# Nanobody variants against an RND transporter

The target is an RND transporter from Pseudomonadaceae, possibly a single domain of it: MKKPLLIAALAALFSLPLQAADPAPLSQGEVRKVDAAAQKITLRHGPIASIGMPPMTMVFEVEPGSLLEGVEAGDKVRFQARQEGNRYIVTELQVVEQ

The starting nanobody, numbered sequentially along its chain: EVQLVESGGGVVQPGGSLRLSCAASGFTISRYYMAWYRQAAGIERELIASITPGGDTYYVDSVKGRFTISRDNSENTMYLQMNSLRAEDTGLYYCARFSPGGTAYAYWGQGTLVTVSS

Predicted starting complex, target first:
Amino acid sequence: MKKPLLIAALAALFSLPLQAADPAPLSQGEVRKVDAAAQKITLRHGPIASIGMPPMTMVFEVEPGSLLEGVEAGDKVRFQARQEGNRYIVTELQVVEQ
Amino acid sequence: EVQLVESGGGVVQPGGSLRLSCAASGFTISRYYMAWYRQAAGIERELIASITPGGDTYYVDSVKGRFTISRDNSENTMYLQMNSLRAEDTGLYYCARFSPGGTAYAYWGQGTLVTVSS
């Protein structure tokens, strides 16, 4: 199927697909423990640039606690965290397949 | 009582070297996640380097290859060797200790000033 030449000319920038498909970076980690009753997760994580946290194993609060559904120790995850004083809170959590 | 005391800061020319020390008391340094942070004027503290209890190190890209974090467990002291210093390395350098598995407090020293100027 032919691509419209006028769109291709204006879409010379179409060769920059990274702008459209580049998601916000998430931190990476491995789940060490899940405490669903306390709404907490222990992660062995890489750096968390948004809060200046080095790689470590640490306990996080989770909001909402439903993010923990189906999450098990040993899972590799991508996540976001925020800091409120001395509280560290996971606000997005995705189990990485494979 | 947990205390962290930084030393070794000073004035150095671009391309020079400094070694910072973080003397720890009230805890065993090798049992905790430790880090160096830097604060330039008007900017929030930024992570520079860290060392885990197992001795694994991490560096942010801006210092990788120039800075080396280490510790001497017999002296309960952490170090930051800074080589090939640049003007943008100027700032107040803090060491930090993190809690090992829970409610995260970072304990901070008072900082040591590094000035890189010609």
């Amino acid at each position: 199927m032919k691509k419209p030449l006028l769109i291709a000319a204006l879409a010379a920038l179409f060769s920059l697909p990274l702008q459209a498909a580049d998601p916000a970076p998430l931190s990476q980690g491995e789940v060490r423990k899940v405490d669903a009753a306390a709404q907490k997760i222990t992660l062995r994580h890489g750096p968390i640039a948004s809060i200046g946290m080095p790689p470590m194993t640490m306990v996080f609060e989770v909001e909402p606690g439903s993010l923990l559904e189906g999450v098990e120790a040993g899972d590799k995850v991508r996540f976001q965290a925020r800091q409120e004083g001395n509280r560290y809170i996971v606000t997005e959590l995705q189990v990485v397949e494979q | 009582e947990v205390q962290l005391v930084e030393s070794g800061g000073g004035v150095v020319q671009p391309g020079g070297s400094l070694r910072l020390s973080c003397a720890a008391s009230g805890f065993t340094i090798s049992r905790y996640y430790m880090a160096w942070y830097r604060q330039a004027a008007g900017i929030e503290r930024e992570l520079i380097a860290s060392i885990t209890p197992g001795g694994d190190t991490y560096y942010v890209d801006s210092v990788k290859g120039r800075f080396t974090i280490s510790r001497d467990n017999s002296e309960n002291t952490m170090y930051l060797q800074m080589n090939s210093l640049r003007a943008e390395d100027t700032g107040l350098y803090y060491c930090a200790r993190f809690s090992p598995g829970g409610t995260a407090y970072a304990y901070w020293g008072q900082g040591t000033l590094v000035t890189v100027s010609s």

All structures and changes in binding here are computed predictions, not measurements.

## Tyrosine 33 to phenylalanine, serine 50 to arginine, proline 100 to glutamate

Q: In the binder's CDR1, Tyr33 rests on target Met56 and hydrogen-bonds to the target's Thr57 backbone. CDR2's Ser50 meets target Pro54, and CDR3's Pro100 grazes target Thr57. What happens when all three change?

A: The variant scores far below its parent, the starting design, and has no reliable pose. A lost hydrogen bond or crowding by arginine could be responsible.

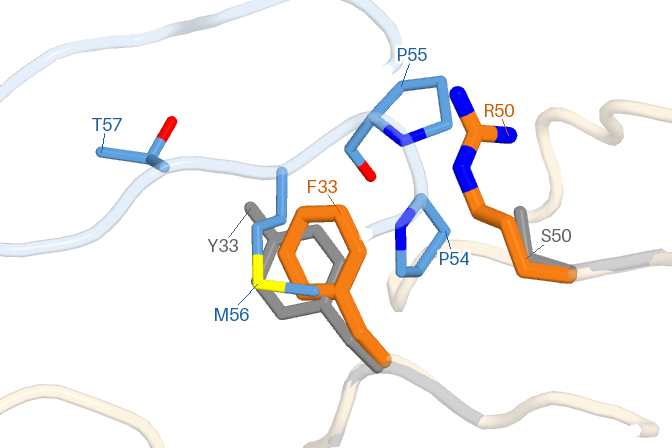
Tyrosine 33 to phenylalanine and serine 50 to arginine, overlaid on the parent's pose near target Pro54 and Met56, with old side chains gray, new ones orange and target residues blue. Each close-up shows one of several predicted models, with close polar atoms joined by dashes; only those that persist from model to model count as bonds in the text.

## Serine 50 to leucine

Q: Binder Ser50 sits against target Pro54. How does a larger, hydrophobic residue fare there?

A: A much weaker binder is expected, and the model cannot place it with confidence. The space beside the proline probably fits only a small side chain.

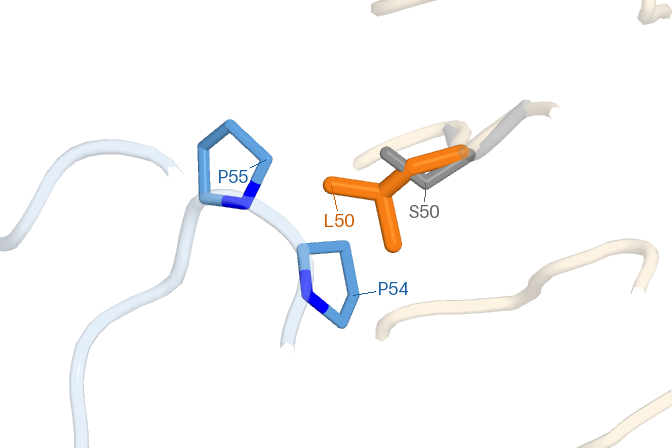
Serine 50 to leucine, overlaid on the parent's pose near target Pro54 and Pro55.

## Tyrosine 58 to phenylalanine, phenylalanine 98 to valine, alanine 104 to glutamine

Q: CDR2's Tyr58 lies against target Pro47 and Pro55. In CDR3, Phe98 covers target Pro54 and Met56, and Ala104 meets target Met58 and Tyr88. What do these replacements do?

A: The variant scores below the parent, and its pose shifts. Phe58 keeps both prolines, but Val98 loses target Met56. Gln104 turns to target Asn86, hydrogen-bonding to its backbone, while the binder's Gly101 backbone bonds to target Tyr88. The new bonds apparently do not repay the lost hydrophobic packing.

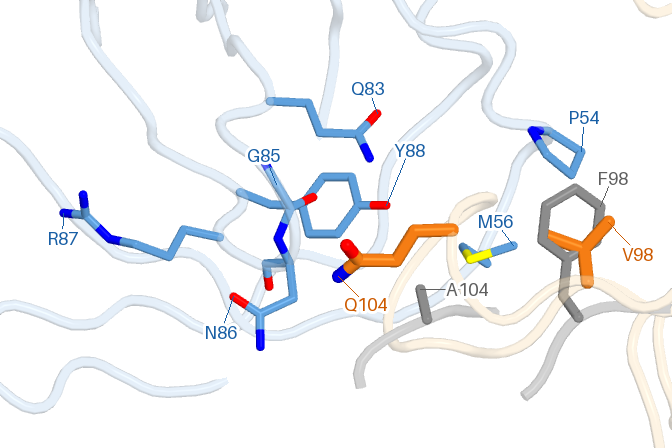
Alanine 104 to glutamine and phenylalanine 98 to valine near target Met56 and Asn86, with the parent overlaid on the new pose.

## Tyrosine 33 to isoleucine, proline 100 to isoleucine, alanine 106 to phenylalanine

Q: Binder Tyr33 holds target Met56 and Thr57, Pro100 brushes that threonine, and CDR3's Ala106 has no consistent partner. What comes of three hydrophobic replacements?

A: This variant scores far lower, without a dependable pose. Isoleucine cannot make the tyrosine's hydrogen bond, which may contribute.

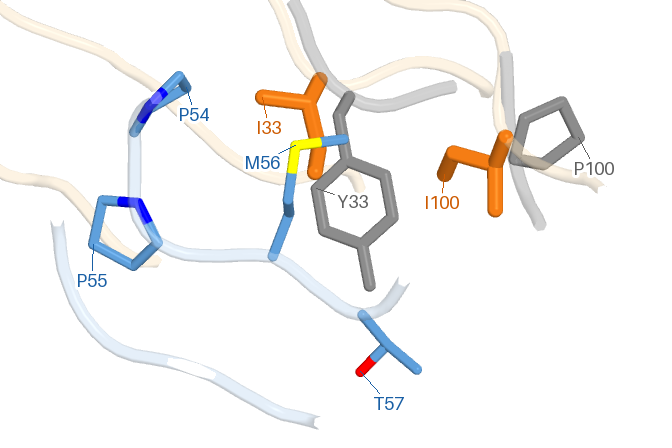
Tyrosine 33 and proline 100 to isoleucine, near target Met56 and Thr57.

## Tyrosine 33 to glutamate, proline 100 to threonine, alanine 104 to tyrosine

Q: Suppose the binder gives up its ring on target Met56 and its proline near target Thr57, while gaining a ring beside target Met58 and Tyr88. Which way does it move?

A: It is expected to be a far weaker binder, and its placement is uncertain. A charge may suit the methionine poorly, though no single change can be blamed.

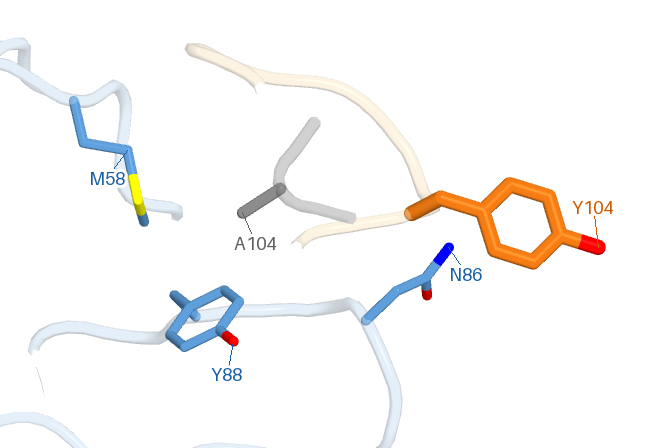
Alanine 104 to tyrosine, overlaid on the parent's pose near target Met58 and Tyr88.

## Phenylalanine 98 to tryptophan

Q: Binder Phe98 presses on target Pro54 and Met56. What does a bigger aromatic ring do?

A: It scores far below the parent, and no trustworthy pose emerges. Phenylalanine likely fills the available room already.

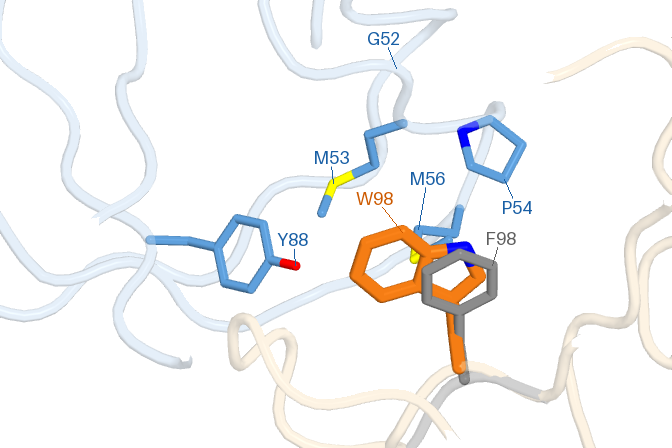
Phenylalanine 98 to tryptophan, overlaid on the parent's pose near target Pro54 and Met56.

## Glycine 101 to serine, glycine 102 to alanine, tyrosine 105 to arginine

Q: These CDR3 residues make only glancing contacts: Gly101 with target Thr57, Gly102 with target Met58 and Val59, and Tyr105 with target Asn86. Does replacing them matter?

A: The variant is expected to be a stronger binder and becomes the parent. Ala102 makes backbone-to-backbone hydrogen bonds with target Val59 and Tyr88 and nestles against target Val59 and Phe60. Arg105 leans on target Asn86, while Ser101 makes little contact. Together these gains seem to outweigh Ala104's lost packing against target Tyr88.

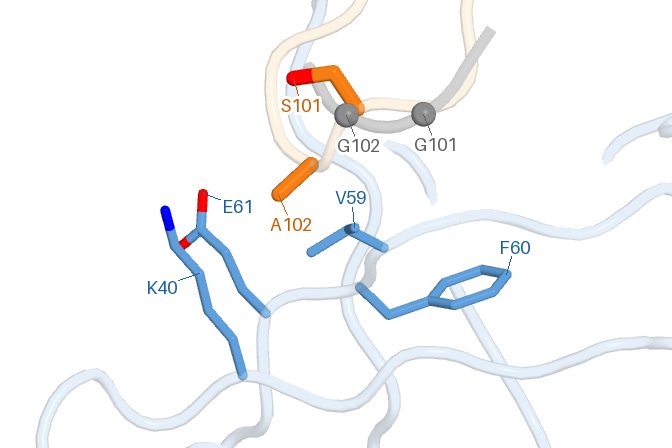
Glycine 102 to alanine and glycine 101 to serine near target Val59 and Phe60, with the earlier binder overlaid on the new pose.

## Threonine 52 to serine, aspartate 56 to glutamate, alanine 102 to tyrosine

Q: In CDR2, Thr52 skims target Pro55 and Asp56 has no lasting contact. What if both change conservatively while Ala102, bonded to target Val59 and Tyr88, grows a ring?

A: The result scores below the parent. Neither CDR2 replacement holds a contact. Tyr102 hydrogen-bonds to target Lys40 and lies along target Lys40, Val59 and Glu61, but the backbone bonds disappear, perhaps at greater cost.

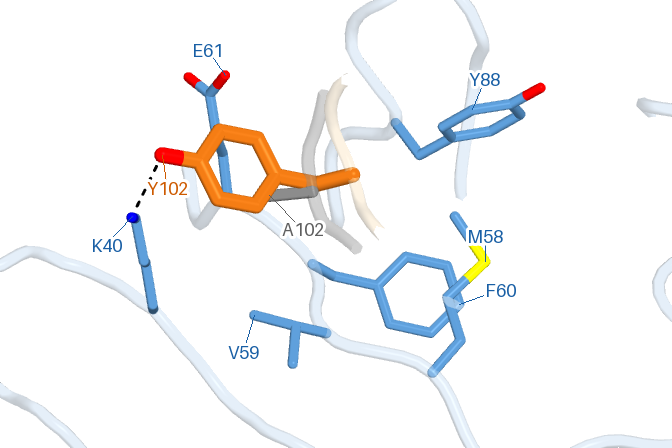
Alanine 102 to tyrosine, near target Lys40, Val59 and Glu61.

## Alanine 106 to isoleucine

Q: Binder Ala106 now just reaches target Tyr88. What does a larger, branched side chain do?

A: It scores about level with the parent, which stays. Ile106 still only grazes the ring.

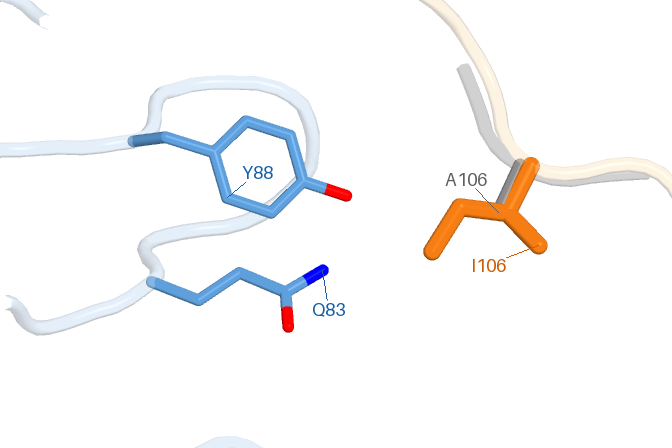
Alanine 106 to isoleucine, near target Gln83 and Tyr88.

## Serine 101 to glycine, alanine 102 to glutamate, alanine 104 to methionine

Q: Binder Ser101 brushes target Met58, Val59 and Tyr88, Ala102 bonds to the target's backbone, and Ala104 skims target Asn86 and Tyr88. How does this reworked loop fare?

A: It scores above the parent and replaces it. Glu102 trades the backbone bonds for a salt bridge with target Lys40, while Gly101 merely brushes target Val59. Met104 spreads over target Met56, Met58 and Tyr88, and Phe98 gains target Met53. Both charge pairing and a flexible side chain filling a hydrophobic patch plausibly help.

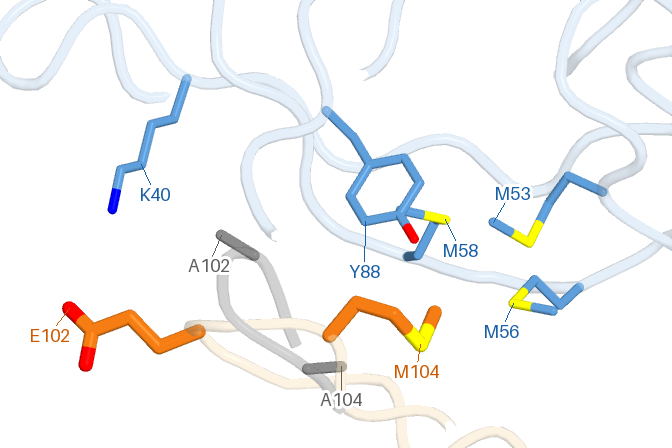
Alanine 102 to glutamate and alanine 104 to methionine near target Lys40, Met56 and Met58, with the earlier binder overlaid on the new pose.

## Tyrosine 58 to phenylalanine, glutamate 102 to glycine, methionine 104 to alanine

Q: Binder Tyr58 meets target Pro47 and Pro55, Glu102 pairs with target Lys40, and Met104 covers target Met56, Met58 and Tyr88. What follows from trimming all three?

A: A far weaker binder is predicted. Phe58 keeps its contacts, but the salt bridge goes and Ala104 falls short of target Met56. Phe98 loses target Met53 and Pro100 loses target Met58, though framework Leu47 gains target Gly52. The CDR3 losses are the likelier cause.

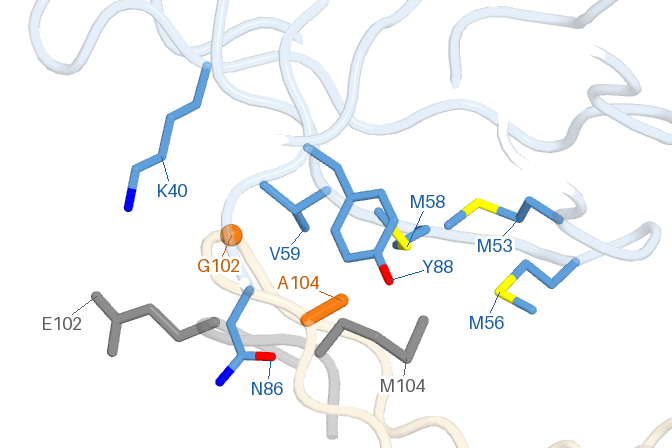
Methionine 104 to alanine and glutamate 102 to glycine, near target Lys40, Met56 and Met58.

## Tyrosine 58 to isoleucine

Q: Binder Tyr58 lies against target Pro47 and Pro55. How does an aliphatic side chain compare?

A: The variant scores far below the parent and cannot be placed reliably. Aromatic faces pack well against prolines, and isoleucine probably cannot reproduce that fit.

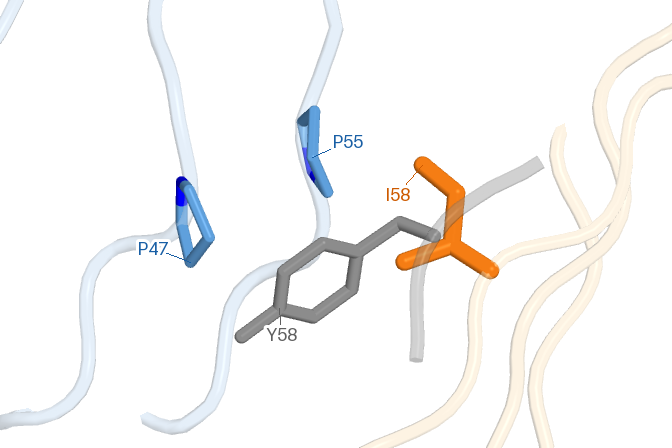
Tyrosine 58 to isoleucine, near target Pro47 and Pro55.

## Serine 50 to tyrosine, tyrosine 58 to threonine, glutamate 102 to tryptophan

Q: Binder Ser50 meets target Pro54, Tyr58 meets target Pro47 and Pro55, and Glu102 pairs with target Lys40. What if two rings arrive and one leaves?

A: Expected binding is much weaker, with no convincing pose. Crowding at binder position 50, the missing ring at 58 and the lost charge could each contribute.

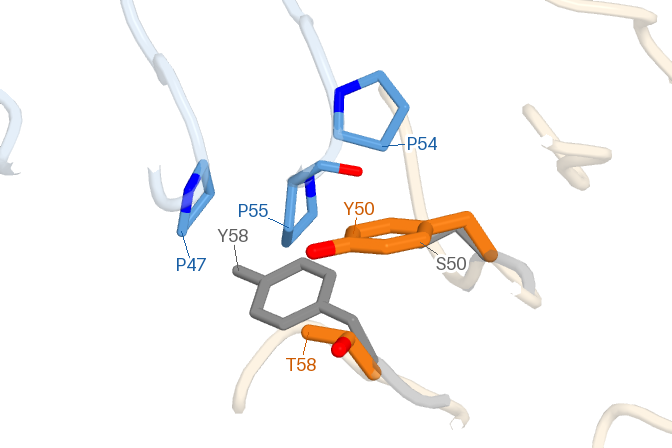
Serine 50 to tyrosine and tyrosine 58 to threonine, overlaid on the parent's pose near target Pro47, Pro54 and Pro55.

## Proline 100 to valine

Q: Binder Pro100 now rests on target Met58. What does similarly sized valine do?

A: It scores below the parent. Val100 keeps that contact, but Phe98 loses target Met53 and Met104 loses target Met56. Proline's rigidity may hold its neighbours in place.

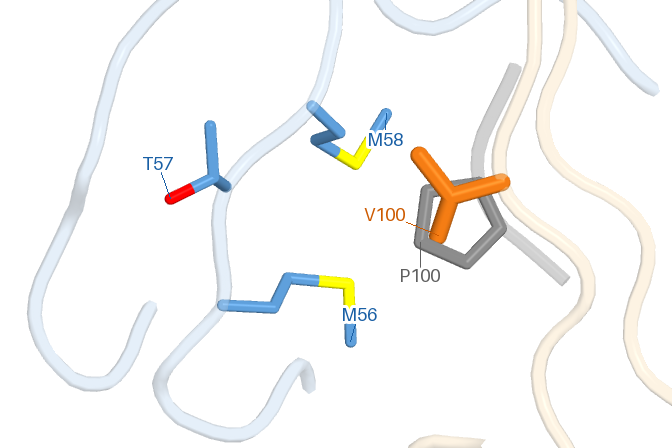
Proline 100 to valine, near target Met56, Thr57 and Met58.

## Threonine 52 to serine, glycine 101 to threonine, methionine 104 to alanine

Q: Binder Thr52 grazes target Pro55, Gly101 grazes target Val59, and Met104 spans target Met56, Met58 and Tyr88. What happens when these change and Glu102 stays?

A: The variant is expected to be a much weaker binder. Ser52 loses its light touch, and Thr101 adds little. Ala104 keeps target Met58 and Tyr88 and gains a backbone bond with target Val59, while Leu47 picks up target Gly52. However, Ala104 misses target Met56 and Phe98 loses target Met53, again suggesting that methionine's reach matters.

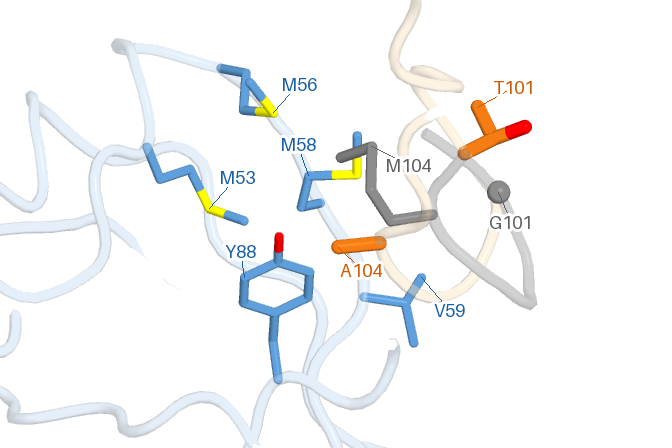
Methionine 104 to alanine and glycine 101 to threonine, near target Met56, Met58 and Val59.

## Alanine 106 to isoleucine

Q: In this parent, binder Ala106 has no stable target contact. What does isoleucine do here?

A: The variant scores above the parent and is kept. Ile106 touches target Tyr88 only lightly, so its contacts do not explain the gain. The same change is neutral in the earlier parent, suggesting that its effect depends on the surrounding loop.

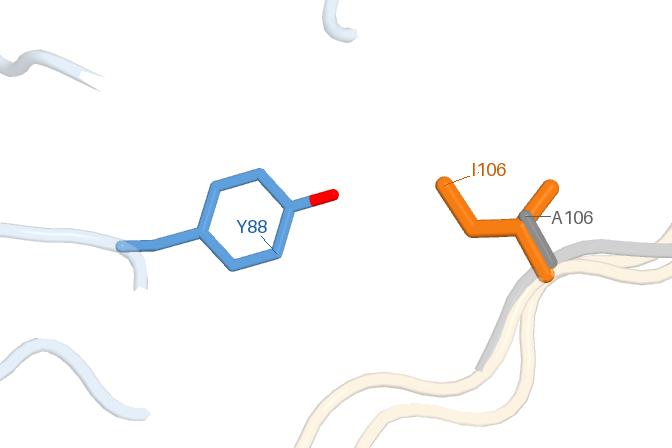
Alanine 106 to isoleucine, near target Tyr88.

## The resulting design

The best design overall is: EVQLVESGGGVVQPGGSLRLSCAASGFTISRYYMAWYRQAAGIERELIASITPGGDTYYVDSVKGRFTISRDNSENTMYLQMNSLRAEDTGLYYCARFSPGETMRIYWGQGTLVTVSS

It carries glycine 102 to glutamate, alanine 104 to methionine, tyrosine 105 to arginine and alanine 106 to isoleucine. It is expected to be a far stronger binder than the start, and its interface is predicted with confidence.

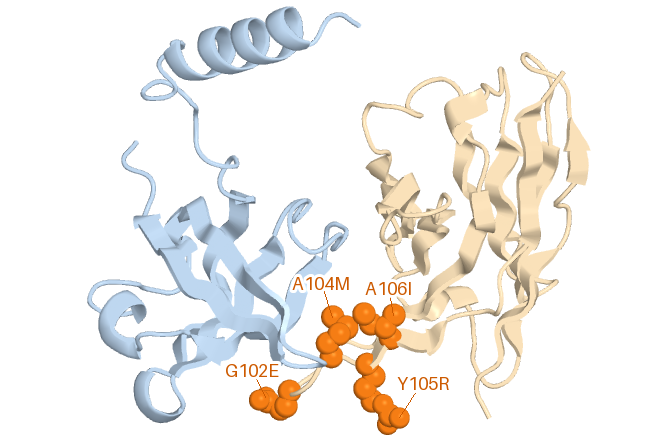
The whole final complex, with the target pale blue, the binder pale orange and side chains that differ from the start as orange spheres.

## What this target wants

The predictions favor binder aromatics against the target's prolines and methionines: Tyr58 on target Pro47 and Pro55, Phe98 on target Met53, Pro54 and Met56, and Tyr33 on target Met56, with a hydrogen bond to the target's Thr57 backbone. A small Ser50 fits beside target Pro54. In the framework, Tyr37 bonds to the target's Gly52 backbone, and Leu47 covers target Gly52 and Pro54.

In CDR3, they favor a rigid Pro100 on target Met58, an acidic Glu102 facing target Lys40, and a long, hydrophobic Met104 across target Met53, Met56, Met58 and Tyr88. Thr103 rests on target Asn86, and Ile106 helps in this setting. Arg105 is carried along but never tested alone.

They disfavor bulk at binder position 50, tryptophan at 98, valine at 100 and loss of the ring at 58. Replacing Tyr33 or shortening Met104 also looks costly, although that evidence comes only from combined changes.